The target is a FeoA family protein from Thermococcaceae, shown here as a sequence that may be only one domain of it. FeoA proteins are small and are associated with ferrous iron uptake.

Target sequence: MERLREALPLSKAREGILRIVHIAQEDVRTLRKLVSMGIMPGRRVEVLHRFPSYVIRVGNTTVALGEEVAGKIYVAAAKGEEET

The site of interest combines three kinds of surface. Helical residues supply positive charge at Arg29 and Lys33, greasy surface at Leu34, Met37 and Val69, and the small polar Thr30 and acidic Glu67. Strands contribute His49, Val55 and the run from Thr61 to Leu65, where the backbone as well as the side chains may be open to a partner. Loops add Asp27, Pro52, Ser53, Asn60 and Gly66.

The binder is a nanobody, a single antibody domain that usually recognises its target through three variable loops, the CDRs. All edits below fall in CDR2 and CDR3. Both chains are numbered sequentially, not by an antibody scheme.

Starting binder sequence: QVQLQESGGGLVQAGGSLKLSCTASGLTVSTYDMGWFRQIARKKREFVASIFGSDGYTNYLDSVKGRFIISRDDAKNTLYLQMNSLKPEDTAVYYCAAEEGLGVRPLTGDLDYWGQGTQVTVSS

Predicted complex (target, then binder):
Amino acid sequence: MERLREALPLSKAREGILRIVHIAQEDVRTLRKLVSMGIMPGRRVEVLHRFPSYVIRVGNTTVALGEEVAGKIYVAAAKGEEET
Amino acid sequence: QVQLQESGGGLVQAGGSLKLSCTASGLTVSTYDMGWFRQIARKKREFVASIFGSDGYTNYLDSVKGRFIISRDDAKNTLYLQMNSLKPEDTAVYYCAAEEGLGVRPLTGDLDYWGQGTQVTVSS
């Protein structure tokens, strides 16, 4: 179980490689679309840009996220997943 | 029936400005994710700018940041692209595109709805 103090919304995360811990999105259609692009708990995500928009990479897919959606994706440092 | 209709293209000298319009029917621009794409002959279609329906956040291709401004007029159900400081490399067919506004958009690939395109030609 991840400690809450180590996870923060993607909208407040630094650029770099992180791991998705939790998605607080309540809209089923939005959640389904996120999952279809590989955006789900346990996946590594690379934050490419935070301004003026949130652009992330998950696997081979690059996705732009609105602020509300990015604020509901919780991430933490990917320290323990440095090796593939 | 969703339809997107672009207008405002034309010939302009380098350094000039154009304002493209995209009038929508069958969808609401304030709730859809909307964007502008462009295609130079024999090249892949290129993302230019987008605006999310849910929160109004905008994205821009790096090479157009500071020169192009995407906006919308909810009352007219119309999306705009103000193009300033135009360069010859901005010459392309510009397309308006839309997808239901979930606030998640792949930067590549097709959106659900596309207009027919409007030609922008920037002469030196």
């Amino acid at each position: 179980m991840e400690r809450l103090r180590e996870a923060l919304p993607l909208s407040k995360a630094r650029e770099g490689i992180l791991r998705i811990v939790h998605i607080a999105q309540e809209d089923v259609r939005t959640l389904r679309k996120l999952v279809s692009m590989g955006i789900m708990p346990g996946r590594r995500v690379e934050v490419l840009h935070r301004f003026p928009s949130y652009v992330i990479r998950v696997g081979n897919t690059t996705v732009a996220l609105g602020e509300e959606v990015a604020g509901k994706i919780y991430v933490a440092a990917a320290k323990g997943e440095e090796e593939t | 029936q969703v339809q997107l209709q672009e207008s405002g293209g034309g010939l302009v000298q380098a350094g000039g400005s154009l304002k493209l319009s995209c009038t929508a029917s069958g969808l609401t621009v304030s709730t859809y994710d909307m964007g502008w794409f462009r295609q130079i002959a024999r090249k892949k279609r290129e993302f230019v700018a987008s605006i999310f329906g849910s929160d109004g956040y905008t994205n821009y291709l790096d090479s157009v940041k500071g020169r192009f401004i995407i906006s919308r007029d909810d009352a007219k159900n119309t999306l705009y692209l103000q193009m300033n400081s135009l360069k010859p490399e901005d010459t392309a067919v510009y397309y308006c595109a839309a997808e239901e506004g979930l606030g998640v958009r792949p930067l590549t690939g097709d959106l659900d709805y596309w207009g027919q395109g409007t030609q922008v030609t920037v002469s030196s």

Structures and binding verdicts alike are computed; no laboratory measurement of affinity stands behind them. In each round, edits are made to the best design so far, called the template.

## Round 1: G103W, L107S

The predicted affinity of the G103W, L107S variant, set against the template, comes out behind, so the template stays as it is. Both positions lie in CDR3. Neither the template nor the variant has a placement on the target that can be trusted, so no contact can be cited for Gly103, Leu107 or their replacements. One edit adds a large aromatic ring where there was no side chain, and the other exchanges a greasy side chain for a small polar one. Either change could plausibly hurt, but the round cannot separate them.

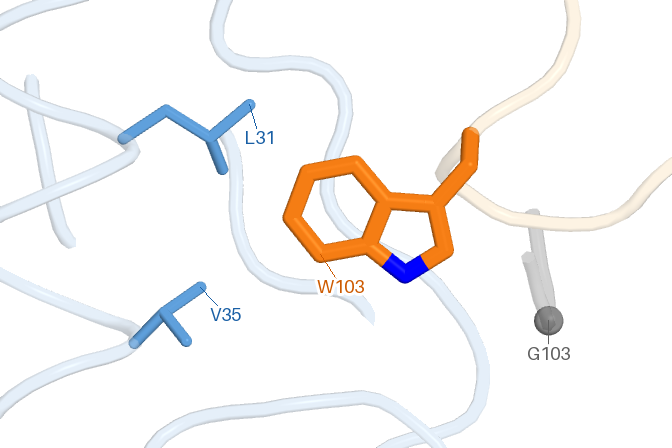
Close-up of G103W with the old binder laid onto the new pose, showing the old side chain in gray, the new one in orange and target residues Leu31 and Val35 in blue. Only one of the repeated predictions is pictured each time, with dashes for its possible hydrogen bonds; some don't hold up in repeat predictions, and the text doesn't count them.

## Round 2: V104W, P106F

There is reason to expect, from the predictions, that V104W with P106F makes binding to the target weaker, and the template is kept. Both edits put a bulky aromatic side chain into CDR3, in place of the smaller Val104 and Pro106. The models still offer no dependable placement before or after, so the contacts do not explain the result. Excess size is a reasonable suspicion, no more.

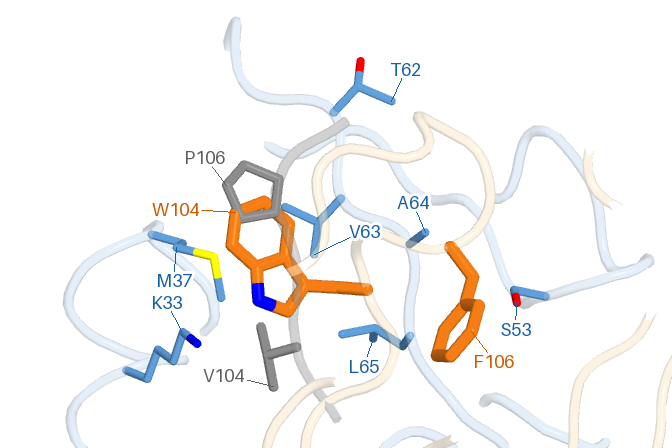
Close-up of V104W and P106F beside target residues Lys33, Met37, Ser53, Thr62, Val63, Ala64 and Leu65.

## Round 3: D55G, Y57S, P106V

Variant D55G, Y57S, P106V behaves, in the predictions, as a binder equivalent to the template, which is not replaced. In CDR2, Asp55 loses its charge and Tyr57 its aromatic ring; in CDR3, Pro106 gives way to another small greasy residue. Without a reliable pose on either side, no contacts can be compared. Perhaps none of the three original side chains matters much here, although opposite effects could also cancel.

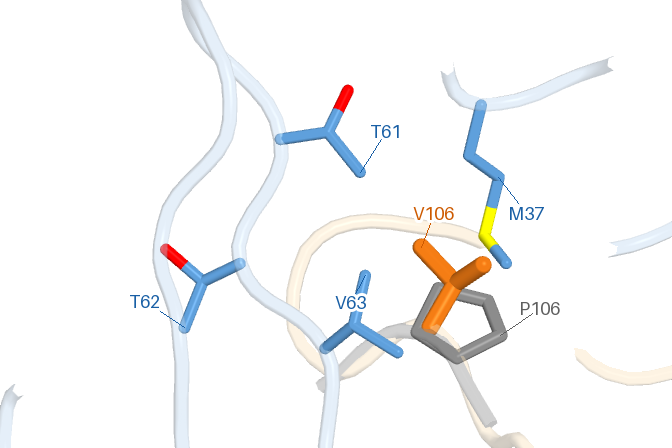
Close-up of P106V beside target residues Met37, Thr61, Thr62 and Val63.

## Round 4: N59L, V104D, R105Y

The N59L, V104D, R105Y variant looks, by prediction, like a worse binder than the template, so none of its edits is carried forward. Asn59, in CDR2, becomes greasy; in CDR3, Val104 becomes acidic and Arg105 exchanges its positive charge for an aromatic ring. The placement remains untrustworthy throughout, and the contacts are silent. Putting a charge in place of greasy Val104 may be part of the cost, but the other two edits cannot be cleared.

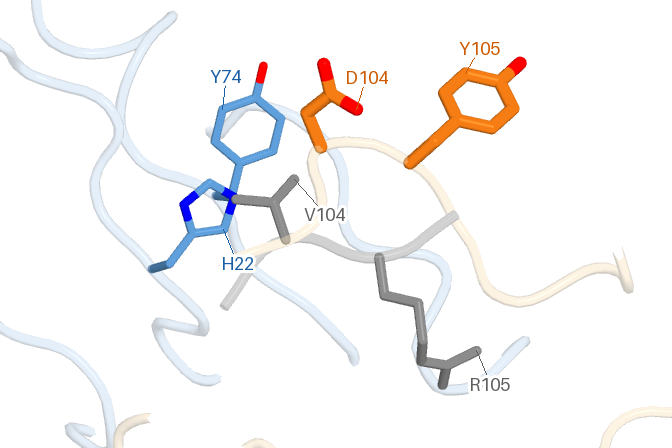
Close-up of V104D and R105Y, with the old binder laid onto the new pose, beside target residues His22 and Tyr74.

## Round 5: T58I, E100D, R105I

Applied to this binder, T58I, E100D and R105I together are predicted to be strongly beneficial for binding the target, and the variant becomes the new template. Its pose is also the first with enough confidence to read. In CDR2, Ile58 makes only slight contact with the target's Pro52 and Ser53. In CDR3, Asp100 forms a salt bridge with the target's Lys33, and Ile105 pairs backbone to backbone with Ala64.

Because the earlier design has no reliable pose, these contacts cannot be called new with certainty. Removing the positive Arg105 from a loop that faces Arg29 and Lys33 may help, though the round does not isolate it.

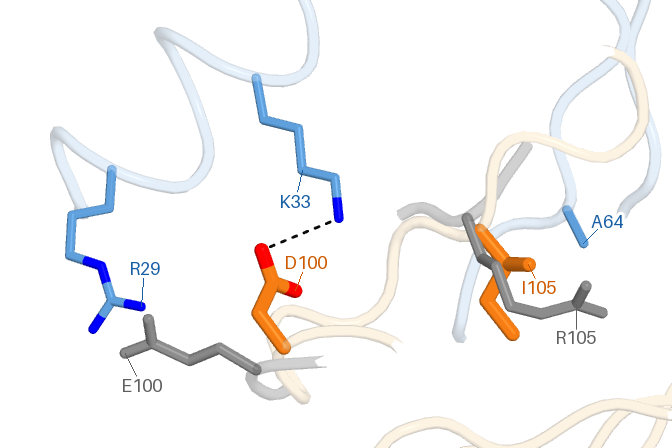
Close-up of E100D and R105I beside target residues Arg29, Lys33 and Ala64.

## Round 6: Y57R, P106A

The predicted affinity of the Y57R, P106A variant, set against the template, comes out even, and the template stands. In CDR2, Tyr57 rests on the target's Pro52 and Tyr54. Arg57 instead uses its side chain to hydrogen-bond the backbone of Pro52, touches Ser53 and forms a salt bridge with Glu67. In CDR3, Pro106 sits against Met37, while Ala106 only grazes Met37 and Thr62.

Elsewhere, the salt bridge from Asp100 to Lys33 disappears, as do the hydrogen bonds from the Val104 backbone to Lys33 and from the Thr108 side chain to the backbone of Thr62. The new charge pairing at Glu67 may roughly offset these losses.

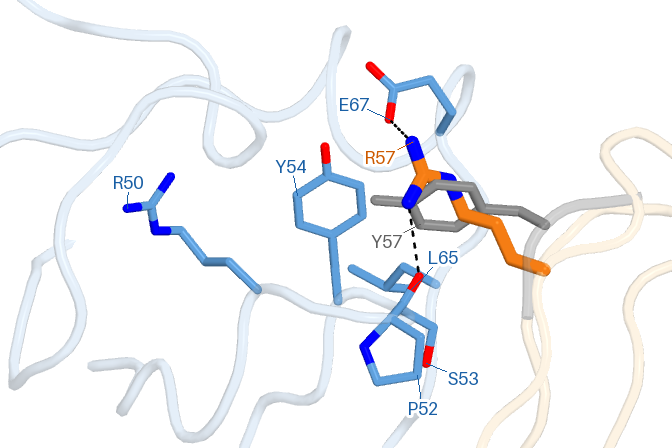
Close-up of Y57R beside target residues Arg50, Pro52, Ser53, Tyr54, Leu65 and Glu67.

## Round 7: V104I, I105G

There is reason to expect, on the computed evidence, that V104I with I105G makes binding to the target much weaker; the template is retained. In the template, Val104 of CDR3 nestles against the target's Lys33, Leu34, Met37 and Leu65, and its backbone hydrogen-bonds Lys33. Its neighbour Ile105 pairs backbone to backbone with Ala64. With both edits, no dependable pose remains.

V104I is a small change, whereas I105G removes a whole greasy side chain and so may be the costlier one. Yet glycine still has a backbone to offer Ala64, so the contacts do not settle the matter.

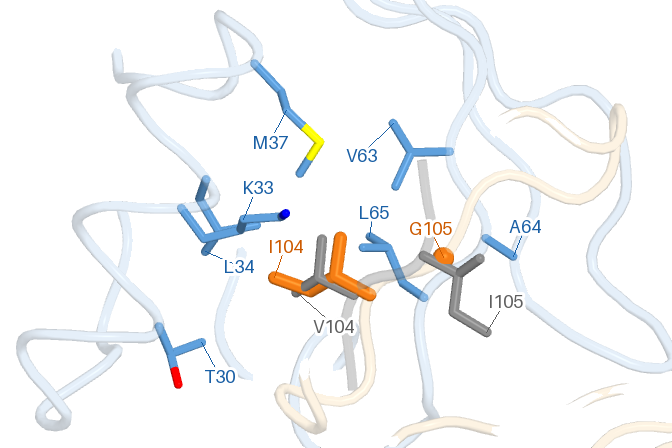
Close-up of V104I and I105G beside target residues Thr30, Lys33, Leu34, Met37, Val63, Ala64 and Leu65.

## Round 8: Y57I, E99Y

Variant Y57I, E99Y behaves, in the predictions, as a compromised binder, and the template does not change. In CDR2, Tyr57 lies on the target's Pro52 and Tyr54, and Ile57 shifts to Pro52 and Ser53. In CDR3, Glu99 both rests against Lys33 and forms a salt bridge with it; Tyr99 keeps only a faint contact there.

The Asp55 side chain also loses its hydrogen bond to the backbone of Glu67, and Thr108 loses its packing against Thr62. Giving up the negative charge opposite Lys33 is a likely contributor.

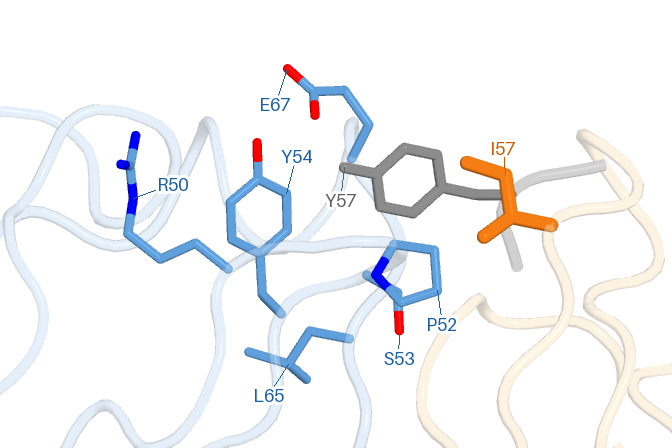
Close-up of Y57I beside target residues Arg50, Pro52, Ser53, Tyr54, Leu65 and Glu67.

## Round 9: V104Y, P106L

The V104Y, P106L variant looks, by prediction, like a far worse binder than the template, which therefore remains. Val104 starts out against Lys33, Leu34, Met37 and Leu65 of the target, with a backbone hydrogen bond to Lys33, and Pro106 touches Met37. After the edits neither CDR3 residue can be placed with confidence. Tyrosine is larger and more polar than valine, and may suit this mostly greasy surroundings poorly, but P106L shares the blame.

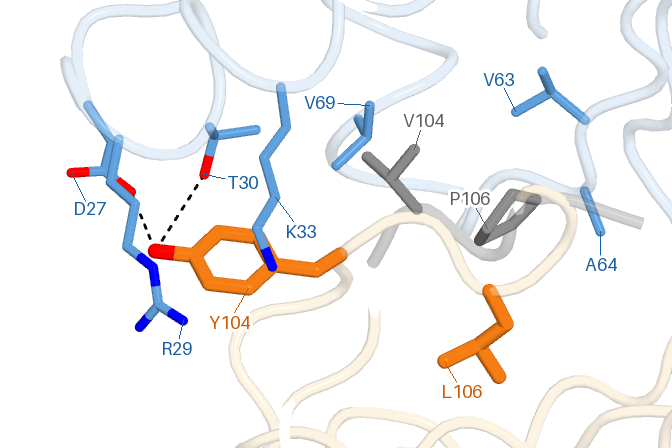
Close-up of V104Y and P106L beside target residues Asp27, Arg29, Thr30, Lys33, Val63, Ala64 and Val69.

## Round 10: L102Y, I105G

Applied to this binder, L102Y with I105G is predicted to be severely detrimental to binding the target, and the template is unchanged. In CDR3, Leu102 lies against the target's Arg29, while Ile105 supplies its backbone pairing with Ala64. Neither contact can be read in the variant, whose pose is unreliable. The loss of Ile105's greasy bulk may again matter, but L102Y changes at the same time and cannot be excluded.

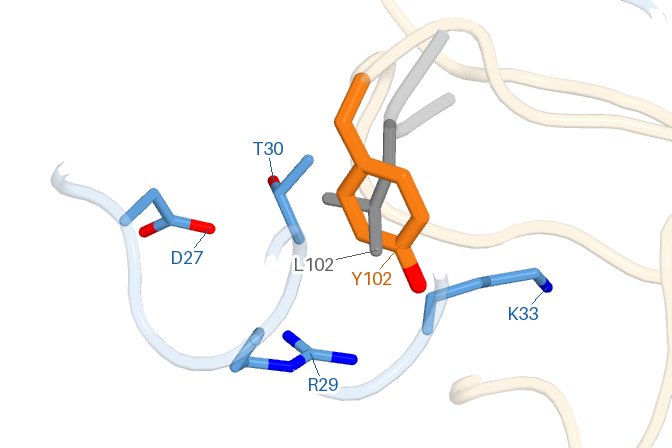
Close-up of L102Y beside target residues Asp27, Arg29, Thr30 and Lys33.

## Round 11: D55Y, L102I

The predicted affinity of the D55Y, L102I variant, set against the template, comes out even, and the edits are not carried forward. In CDR2, the Asp55 side chain hydrogen-bonds the backbone of the target's Glu67, whereas Tyr55 only brushes Glu68. In CDR3, Leu102 sits on Arg29, and Ile102 moves to Thr30 and Lys33.

Asp100 exchanges its salt bridge with Lys33 for one with Arg29, and Phe52 gains contact with Ser53. Tyr57 leaves Tyr54, and the Val104 backbone loses its bond to Lys33. One acid with two positive partners in reach may help to keep the balance.

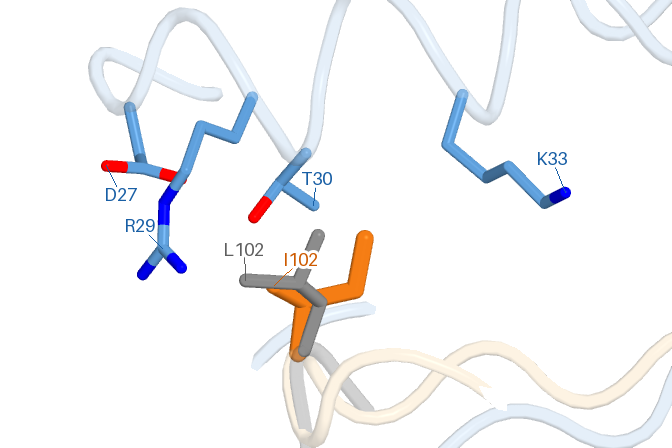
Close-up of L102I beside target residues Asp27, Arg29, Thr30 and Lys33.

## Round 12: E99K, T108W

There is reason to expect, from the modelling, that E99K with T108W makes binding to the target much weaker, so the template holds its place. In CDR3, Glu99 pairs with the target's Lys33 by charge and contact. Lys99 still touches Lys33, but now sets like charge beside like.

Thr108 hydrogen-bonds Thr62 through both backbone and side chain; Trp108 spreads over Thr61, Thr62 and Val63 and loses both bonds. Leu102 gains contact with Lys33, while Val104 gives up its contacts there and reaches Val63. Charge repulsion at Lys33 is a plausible cause, but T108W is not exonerated.

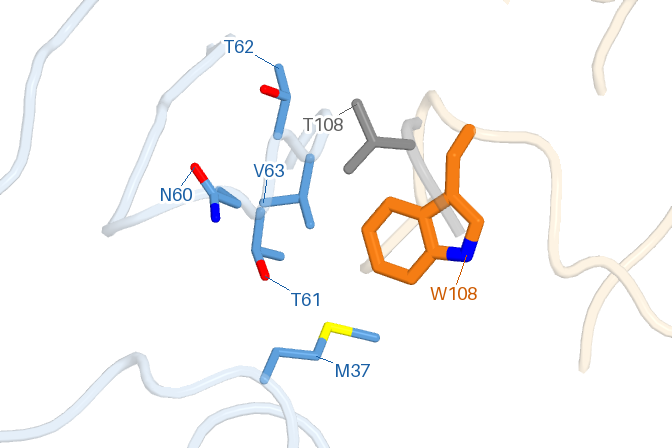
Close-up of T108W beside target residues Met37, Asn60, Thr61, Thr62 and Val63.

## Round 13: N59F, D100E

Variant N59F, D100E behaves, in the predictions, as an improved binder, and it becomes the new template. In CDR2, Asn59 hydrogen-bonds and touches the target's Ser53; Phe59 gives up that bond and covers His49, Ser53 and Val55. In CDR3, Asp100 has a salt bridge with Lys33, while Glu100, the starting residue restored, pairs with and rests on Arg29.

The gain comes despite lost bonds from Asp55 to Glu67 and from the Val104 backbone to Lys33, and lost contact between Tyr57 and Tyr54. The broader aromatic surface of Phe59 may contribute, but the two edits arrive together.

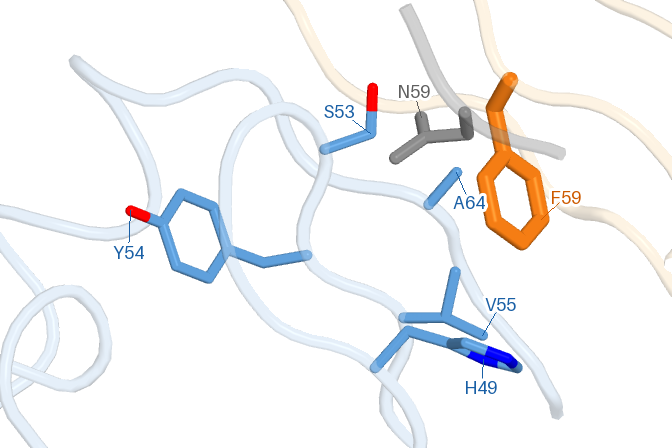
Close-up of N59F beside target residues His49, Ser53, Tyr54, Val55 and Ala64.

## Round 14: E100W, L102M, T108Q

The E100W, L102M, T108Q variant looks, by prediction, like a worse binder than the template, which is kept. All three positions are in CDR3. Trp100 still lies on the target's Arg29 but cannot replace the salt bridge of Glu100. Met102 extends the contact of Leu102 from Arg29 to Thr30 and Lys33.

Gln108 touches Thr61 and Thr62 only lightly, without the hydrogen bonds of Thr108, and Glu99 loses its packing on Lys33. The missing charge at position 100 is one likely cost among several.

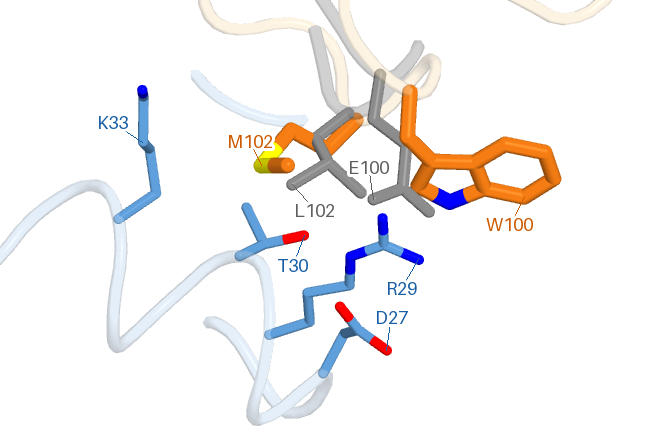
Close-up of E100W and L102M beside target residues Asp27, Arg29, Thr30 and Lys33.

## Round 15: Y57V, L102S, P106F

Applied to this binder, Y57V, L102S and P106F together are predicted to be severely detrimental to binding the target; the template stays. In CDR2, Val57 keeps Tyr57's contact with the target's Pro52 and adds Ser53. In CDR3, Ser102 replaces Leu102's contact with Arg29 by a hydrogen bond to Lys33, and Phe106 turns the light touches of Pro106 into firmer contact with Met37 and Thr61.

Glu99 also loses its packing on Lys33. The contacts hardly account for so large a drop, though the loss of greasy bulk at Leu102 may contribute.

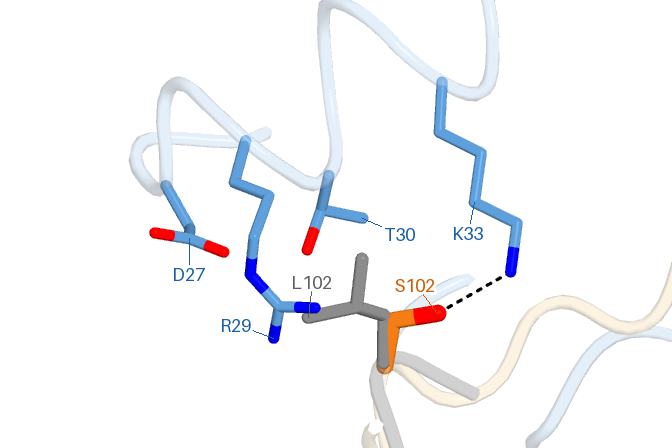
Close-up of L102S beside target residues Asp27, Arg29, Thr30 and Lys33.

## Round 16: L102F, L107A

The predicted affinity of the L102F, L107A variant, set against the template, comes out far behind, and neither edit is kept. In CDR3, Leu102 rests on the target's Arg29. Leu107 covers Val55, Thr62, Val63 and Ala64, and pairs backbone to backbone with Thr62. The variant has no pose worth reading. Alanine is much too small to fill leucine's greasy role, a likely reason for the loss, but L102F is untested on its own.

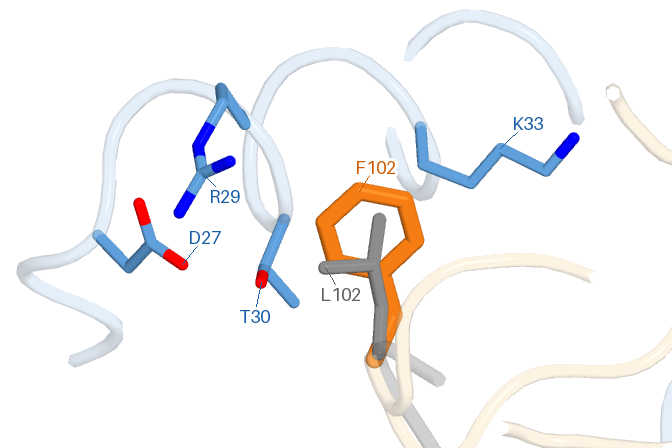
Close-up of L102F beside target residues Asp27, Arg29, Thr30 and Lys33.

## Round 17: E99Y, I105V

There is reason to expect, according to the predictions, that E99Y with I105V makes binding to the target much weaker, and the template is retained. Glu99 holds the target's Lys33 by salt bridge and contact, and Ile105 pairs its backbone with that of Ala64. Neither CDR3 residue can be placed reliably after the edits. Losing the acid opposite Lys33 is the plainer suspect, since valine resembles isoleucine, but the evidence does not exclude I105V.

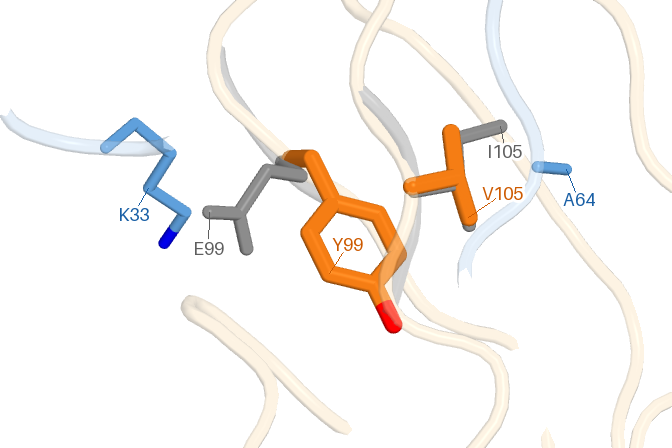
Close-up of E99Y and I105V beside target residues Lys33 and Ala64.

## Round 18: E99M, G103E

Variant E99M, G103E behaves, in the predictions, as a compromised binder, so the template remains. In CDR3, Met99 still touches the target's Lys33 and adds Met37, but it has no charge to replace Glu99's salt bridge. Glu103 keeps the backbone pairing of Gly103 with Gly66 and also rests on that residue.

Asp112 picks up a salt bridge with Lys33, while Phe52 loses contact with Ala64. The missing charge at position 99 may weigh most, even with Asp112 partly standing in.

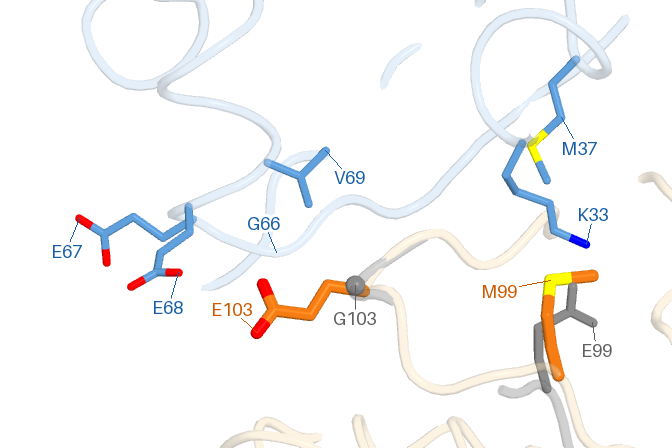
Close-up of E99M and G103E beside target residues Lys33, Met37, Gly66, Glu67, Glu68 and Val69.

## Round 19: F52L, G103V, T108N

The F52L, G103V, T108N variant looks, by prediction, like a far worse binder than the template, and its edits are dropped. In CDR2, Phe52 covers the target's Ala64, Leu65 and Gly66, while Leu52 reaches only Ala64. In CDR3, Val103 preserves the backbone pairing with Gly66, but Asn108 merely grazes Thr62 and lacks both hydrogen bonds of Thr108.

Tyr57 moves from Pro52 to Gly66 and Glu67, and the Ile58 backbone gains a bond to Ser53. These gains do not compensate; the smaller, non-aromatic Leu52 may be part of the reason.

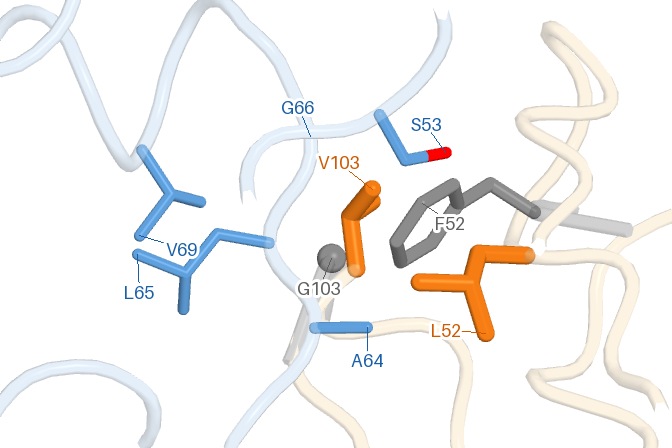
Close-up of F52L and G103V beside target residues Ser53, Ala64, Leu65, Gly66 and Val69.

## The final design

The best design overall is the template set in round 13. It differs from the starting binder by T58I, N59F and R105I, with Glu100 back in place, and is predicted to bind far better than the start. Its modelled interface carries moderate confidence.

Final binder sequence: QVQLQESGGGLVQAGGSLKLSCTASGLTVSTYDMGWFRQIARKKREFVASIFGSDGYIFYLDSVKGRFIISRDDAKNTLYLQMNSLKPEDTAVYYCAAEEGLGVIPLTGDLDYWGQGTQVTVSS

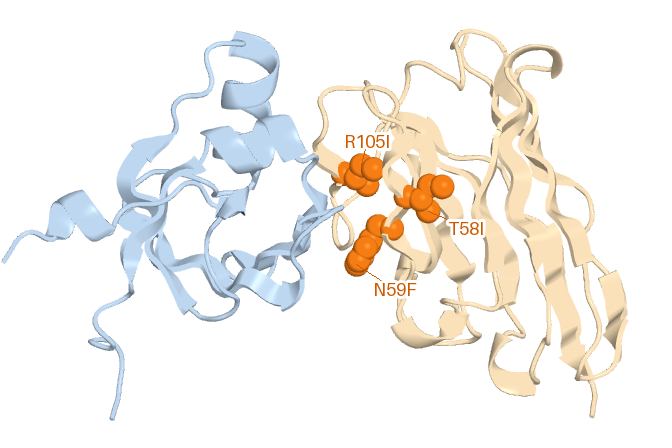
The whole final complex, with the target in pale blue, the binder in pale orange and the side chains that differ from the start as orange spheres.

## What this target wants from a binder

No edit is tested alone, so these lessons are what the predictions favor, not proven rules. They favor acids at binder positions 99 and 100, facing the target's Lys33 and Arg29. Every replacement of Glu99, whether Tyr, Lys or Met, falls in a losing round. At position 100, Asp and Glu both serve, while Trp appears in a loss.

Along the target's strand from Thr61 to Leu65, they favor greasy CDR3 residues that also pair through the backbone: Leu107 in full size, and Ile105 rather than Gly. Val104 belongs against Lys33, Leu34, Met37 and Leu65; Trp, Asp, Ile and Tyr there all accompany losses. Thr108 suits Thr62, and its larger or merely polar substitutes fare poorly in combination. Gly103 is best left alone, though its backbone bond survives substitution.

Leu102 wants to stay greasy and moderate in size, with Ile the one tolerated alternative. In CDR2, aromatic Phe52 and Phe59 cover the strand surface and its surroundings. Positions 55, 57 and 106 are more forgiving, since some changes there leave predicted binding even, but bulky Phe or Leu at 106 occurs only in losses. Above all, avoid positive charge near Arg29 and Lys33, and avoid shrinking the greasy residues that cover the strand.